# Reshaping a minibinder for an MmcQ/YjbR family protein

A phenylalanine projects from a helix of the target, an MmcQ/YjbR family DNA-binding protein from Eubacteriales. Hydrophobic and charged neighbours complete the site, which a 71-residue minibinder meets with its second and fourth helices.

Target sequence: MNATAKEVMEYCLTKKDAYIEYPFGEIPIVFKVRKKIFAELYPNPEDYKITLKCDMVLADFYREQYPSIVVRGYHCPPVQQPYRNTIWIDRINKEILFDMIDHSFLQVIKSLPKREQIDFSEYL

Starting binder: MSASELGRRSVEVARERGAVEGVKYLLRELIRGKGSSSEEDIRRMLSEIIKDEDKIAQLVYQLMKYLARAQ

Folding the sequences together gives this model.
């Protein structure tokens, strides 16, 4: 696993109550909070990608700003793809990528019942 | 373009082509202005197109970080 992918995994695991699953063996590596996926890492050598949840308007905005680096989440069912981006992690500024991870985590937290959201107030 | 002119044009686009297109127009013009608009102005302009306060807050937060890093 390359250095960028290791940093990305470490960053995802800094999120409160985040944990890893391997639903299909070793690929993808799935990051969850409260049973919901906030990141899917595809650690194929020389072609590392991550799929993240994103607001539909913001998702389209990032795809426009980073053509061929940020694309629709093509690993996802068509109905979900407007709300998912797939990013080549070695081709984008790490700080921007981490901002996208933060946003994905927040999308998941906002989808929880409001009582559960209280446990994540530091992210709200 | 002034903040009030940008706000009016964005609302026009939203009324003609829908809120998504209005917001996209607004974001493109804000990038062209290279972050000259204040966070308050951006929030106000978005609020004329979108009524969901949580969505506005998330867009403003991500946009401000993007503009800061894009410089």
């Amino acid at each position: 696993m390359n250095a960028t992918a290791k940093e990305v995994m470490e960053y995802c695991l800094t999120k409160k109550d985040a944990y890893i699953e391997y639903p299909f063996g070793e690929i993808p590596i799935v990051f969850k909070v409260r049973k919901k996926i906030f990141a899917e890492l595809y650690p194929n050598p020389e072609d590392y990608k991550i799929t993240l949840k994103c607001d539909m308007v913001l998702a389209d905005f990032y795809r426009e700003q980073y053509p061929s680096i940020v694309v629709r989440g093509y690993h996802c069912p068509p109905v979900q793809q407007p709300y998912r981006n797939t990013i080549w992690i070695d081709r984008i500024n790490k700080e921007i990528l981490f901002d996208m991870i933060d946003h994905s985590f927040l999308q998941v937290i906002k989808s929880l019942p409001k009582r559960e959201q209280i446990d994540f107030s530091e992210y709200l | 373009m002034s903040a009030s002119e940008l706000g009016r044009r964005s609302v026009e686009v939203a009324r003609e082509r829908g809120a998504v297109e209005g917001v996209k127009y607004l974001l493109r013009e804000l990038i062209r202005g290279k972050g000259s608009s204040s966070e308050e102005d951006i929030r106000r302009m978005l609020s004329e197109i979108i009524k969901d306060e949580d969505k506005i807050a998330q867009l403003v937060y991500q946009l401000m970080k993007y503009l800061a890093r894009a410089q």

All structures and binding outcomes here are predicted, not measured. Each trial alters the current lead, initially the starting binder.

## Trial 1

Problem: Binder R28 forms a salt bridge with target E64, I31 rests on target F61, and Q58 hydrogen-bonds to target Q107. What do R28K, I31E and Q58N do?

Solution: They are predicted to be tolerated, and the current lead stays. K28 keeps the bridge, E31 meets target F61 and Q65, and N58 only grazes target L106 and Q107. New packing by binder V20 and L63 may offset the lost hydrogen bond.

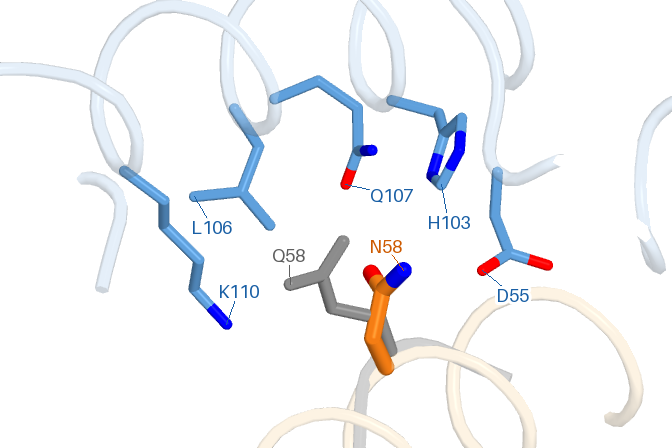
Q58N, with the old side chain gray and the new orange, beside target H103, L106 and Q107 in blue. In every panel, a dashed line is a polar contact in that particular model; the text counts only contacts that most of the models share.

## Trial 2

Problem: Binder K55 pairs with target D55, Q58 with target Q107, and K65 with target D99 and D102. How do K55E, Q58R and K65Q fare?

Solution: The modelled interaction gets weaker, and no reliable pose emerges. Removing two lysines that face aspartates is a plausible cause, though Q58R may contribute.

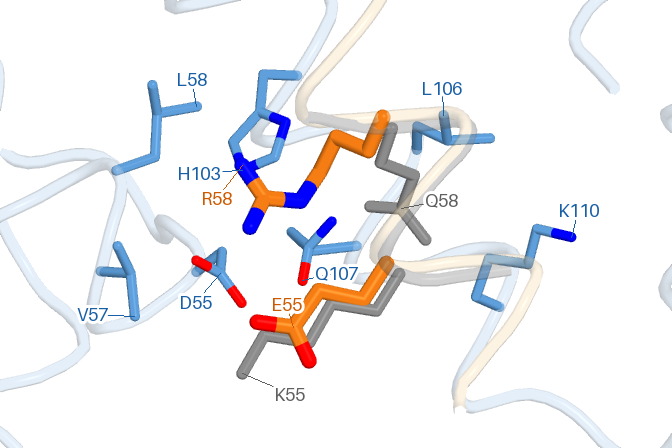
Q58R and K55E, overlaid on the earlier pose, near target D55, L106 and Q107.

## Trial 3

Problem: Binder K55 bridges to target D55, while binder Y66 lies against target F61, Q65 and Y66, hydrogen-bonding to Q65. What follows from K55M and Y66E?

Solution: The pair is predicted to be damaging. The binder's placement is uncertain, perhaps because a charge pair and aromatic packing are removed together.

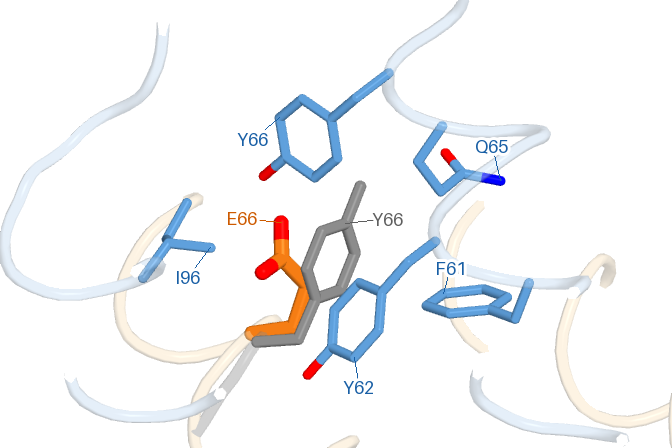
Y66E, overlaid on the earlier pose, near target F61, Q65 and Y66.

## Trial 4

Problem: Binder Q62 touches target L58 and H103 and hydrogen-bonds to target Y62. What does Q62A do?

Solution: The modelled interaction gets much stronger, making this the current lead. A62 nestles against target F61 and Y62. Binder Y61 gains a hydrogen bond to target D99, and I31 reaches target Q65, although the Q58 hydrogen bond and one R69 salt bridge disappear. Alanine probably lets the helix seat better where glutamine is too bulky.

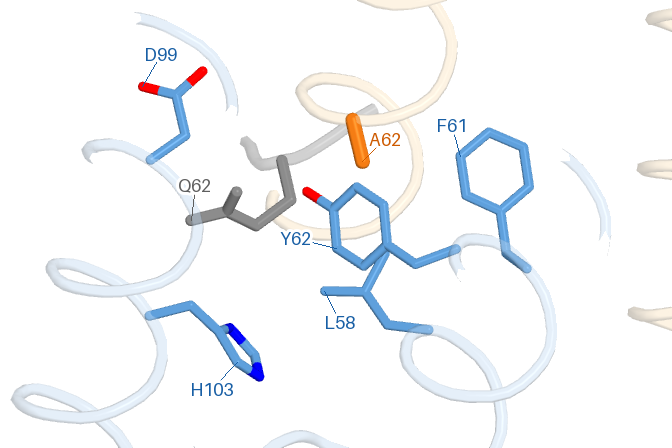
Q62A among target L58, F61, Y62 and H103.

## Trial 5

Problem: Binder V23 and L59 both contact target V57, and L59 also meets target L58. What happens with V23L and L59W?

Solution: These replacements are predicted to be severely damaging, with no dependable pose. Either larger side chain could overfill this hydrophobic contact.

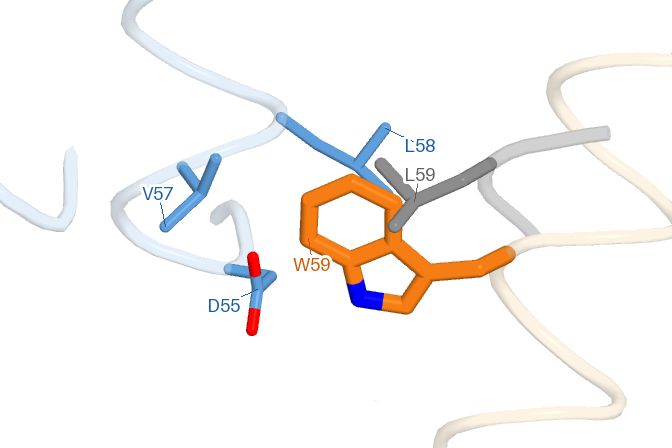
L59W beside target D55, V57 and L58.

## Trial 6

Problem: Binder G22 has no consistent target contact, and I31 leans on target Q65. How do G22A and I31L fare?

Solution: The modelled interaction gets far weaker. No trustworthy pose is available to explain why such modest replacements cost so much.

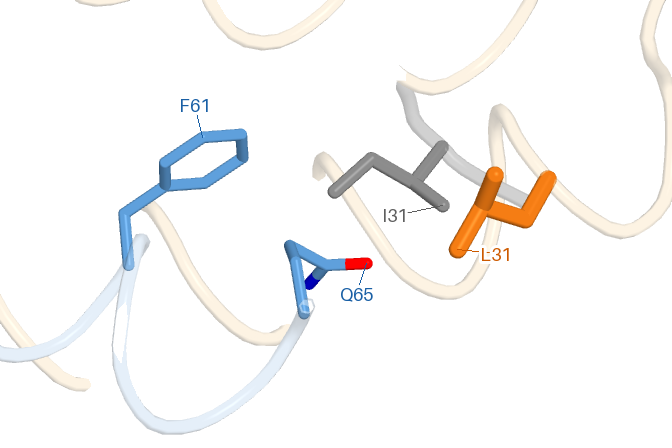
I31L beside target F61 and Q65.

## Trial 7

Problem: Binder K24 bridges to target D60, while K65 bridges to target D99 and touches target E95 and I96. What do K24E and K65A do?

Solution: Heavy damage is predicted, and the pose is unresolved. E24 would likely repel D60, while alanine cannot pair with D99.

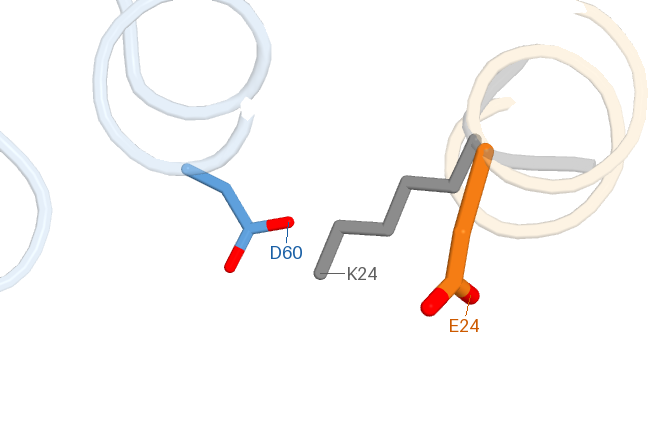
K24E, overlaid on the earlier pose, near target D60.

## Trial 8

Problem: Binder R69 lies along target N93 and I96 and bridges to target E95. What is the effect of R69S?

Solution: The modelled interaction is essentially unchanged, so the current lead keeps arginine. Serine makes no lasting target contact, which suggests that this salt bridge near the binder's end adds little.

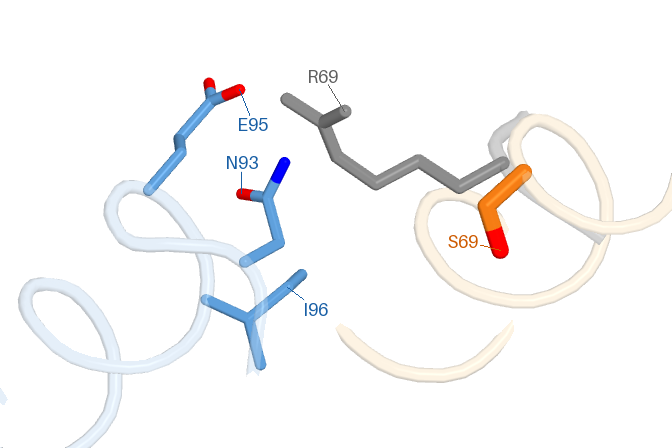
R69S near target N93, E95 and I96.

## Trial 9

Problem: Binder K55 still pairs with target D55, and binder Y66 covers target F61, Q65 and Y66. What comes of K55E and Y66D?

Solution: The combination is predicted to be very damaging, leaving no credible pose. One carboxylate would face an aspartate and the other a largely aromatic patch, and either could be responsible.

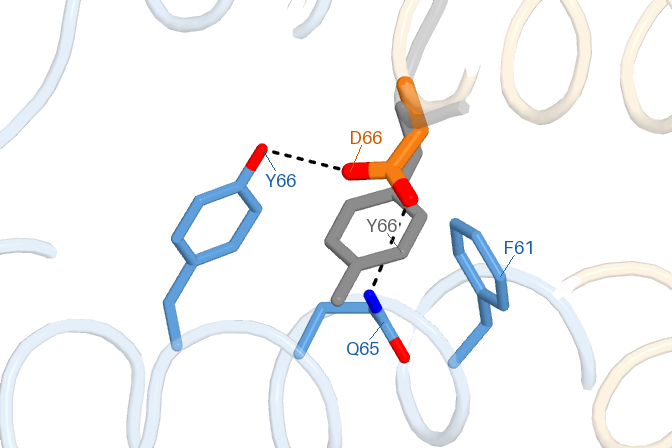
Y66D beside target F61, Q65 and Y66.

## Trial 10

Problem: Binder I31 touches target Q65, Q58 brushes target H103, L106 and Q107, and R69 contacts target N93, E95 and I96. How do I31V, Q58N and R69H fare?

Solution: Together they are predicted to be advantageous, and all enter the current lead. V31 skims target F61 and Q65, N58 skims target L58 and H103, and H69 rests on target I96. These light contacts do not explain the gain.

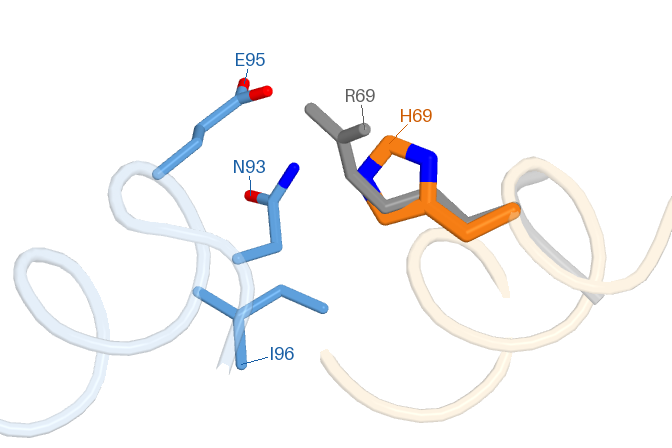
R69H near target N93, E95 and I96.

## Trial 11

Problem: Binder D54 forms a salt bridge with target K110, and H69 touches target I96. What do D54F and H69R do?

Solution: The modelled interaction gets stronger, and both are carried forward. F54 lies against target L106 and K110, R69 regains its bridge to target E95, and binder R28 gains one to target D60. The ring may benefit from covering leucine and the hydrocarbon stem of lysine, but neither replacement is tested alone.

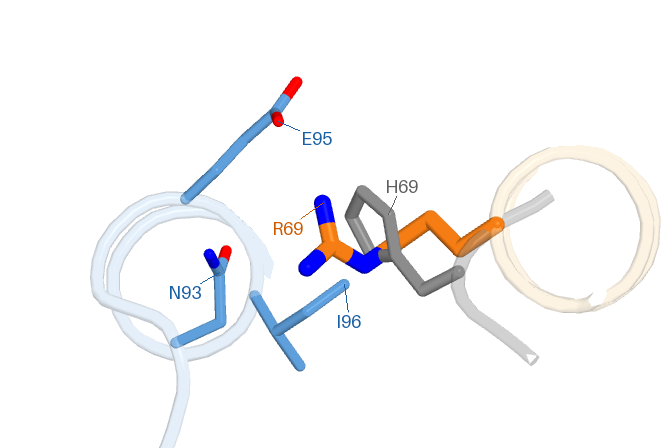
H69R near target N93, E95 and I96.

## Trial 12

Problem: Binder N58 contacts target H103, while A62 lightly touches target L58, F61 and Y62. What follows from N58R and A62L?

Solution: A much weaker interaction is predicted. R58 reaches target L106, and L62 meets target L58, D99 and H103. However, binder L59 loses target V57 and binder Y61 loses target D99, suggesting that added bulk shifts the helix.

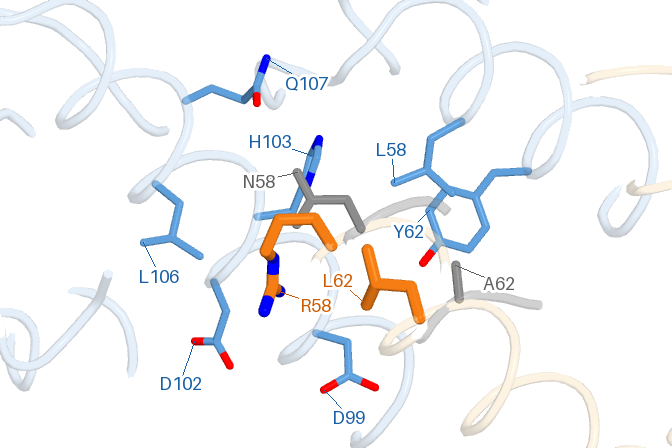
A62L and N58R among target L58, D99, H103 and L106.

## Trial 13

Problem: Binder A62 grazes target L58, F61 and Y62, and K65 bridges to target E95 and D99. What happens with A62Y and K65Y?

Solution: The pair is predicted to be highly damaging, and the binder cannot be placed reliably. Crowding at position 62 and lost charge at 65 are both plausible causes.

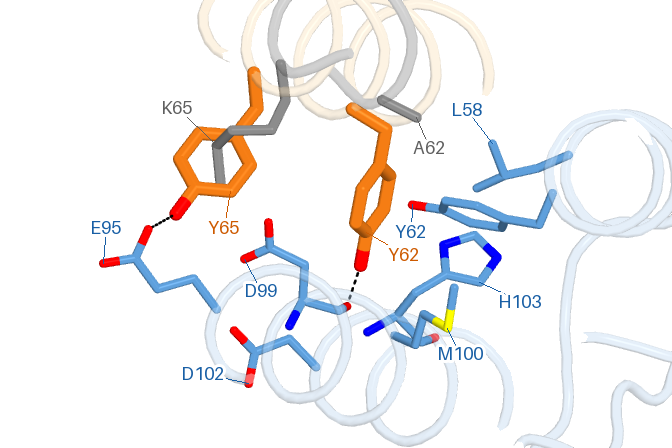
A62Y and K65Y near target Y62, E95, D99 and H103.

## Trial 14

Problem: Binder Y61 hydrogen-bonds to target D99, while R69 bridges to target E95 and touches target I96. How do Y61K and R69G fare?

Solution: They are predicted to be advantageous and join the current lead. K61 forms a salt bridge with target D99, while G69 has no stable contact. Since R69 seems dispensable in trial 8, the new charge pair may outweigh its loss, though glycine could also contribute.

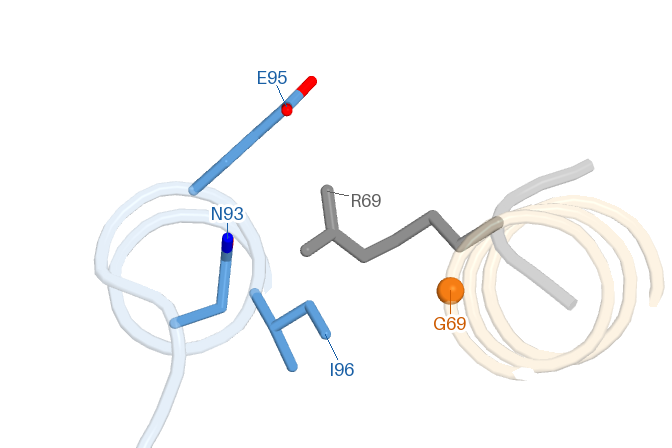
R69G near target N93, E95 and I96.

## Trial 15

Problem: Binder A62 sits against target F61 and Y62. What does A62F do?

Solution: The modelled interaction gets far weaker. F62 contacts target L58, Y62, D99 and H103, while binder K61 loses its packing against D99. This lone replacement supports the inference that position 62 has little room: touching more residues need not mean fitting better.

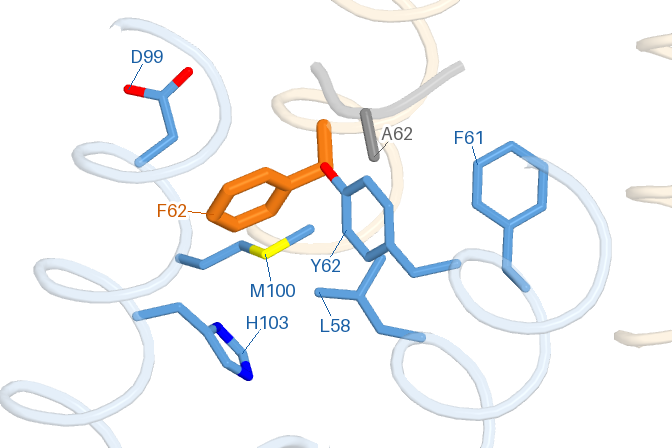
A62F among target L58, Y62, D99 and H103.

## Trial 16

Problem: Binder V20 contacts target M56 and V57, and F54 contacts target L106 and K110. What comes of V20E and F54Y?

Solution: The pair is predicted to be tolerated, and the current lead stands. Both residues keep their partners, perhaps packing through their carbon atoms while their polar tips reach water.

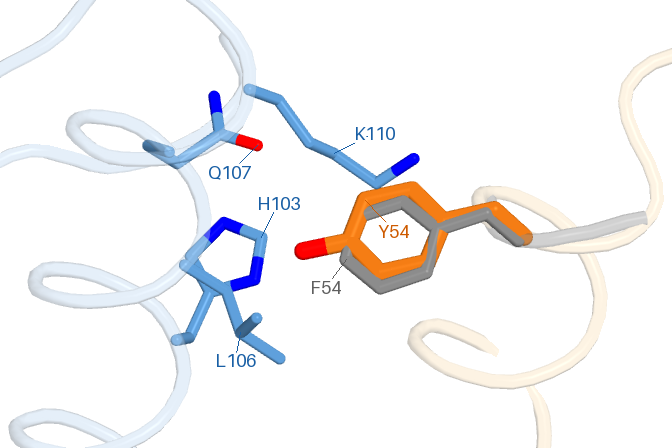
F54Y beside target L106 and K110.

## The resulting design

The best design comes from trial 14 and is predicted to bind far better than the start. It carries I31V, D54F, Q58N, Y61K, Q62A and R69G.

Final binder: MSASELGRRSVEVARERGAVEGVKYLLRELVRGKGSSSEEDIRRMLSEIIKDEFKIANLVKALMKYLAGAQ

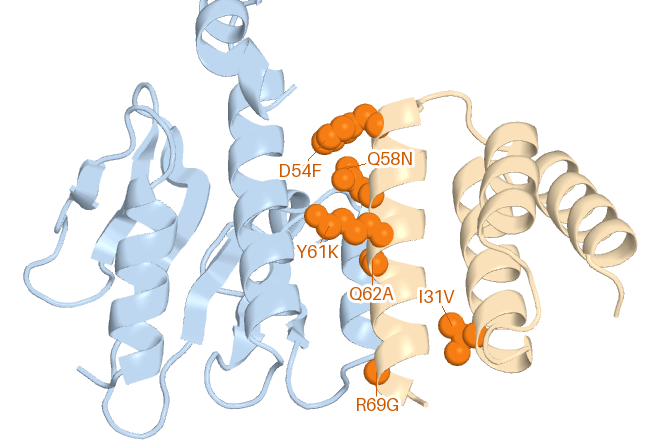
The whole final complex, with the target pale blue, the binder pale orange and side chains that differ from the start as orange spheres.

## What this target wants

The predictions favor a close-fitting hydrophobic centre. Binder L27, A62, L63 and Y66 surround target F61, while binder V20, V23 and L59 cover target V57. The clearest preference is for a small residue at binder position 62, where alanine far outperforms glutamine and phenylalanine.

Around that centre, the models favor positive side chains facing the target's acids: binder R28 at target E64, K55 at D55, K61 at D99, and K65 at E95 and D99, with K24 beside D60. An aromatic residue at binder position 54 appears to suit target L106 and K110, and position 69 needs no contact.

Above all, the predictions argue against bulk at binder position 62. With less certainty, because the replacements come in combinations, they also disfavor acids at 24, 55 and 66, removing the charge at 65, enlarging 23 and 59 together, arginine at 58, and pairing G22A with I31L.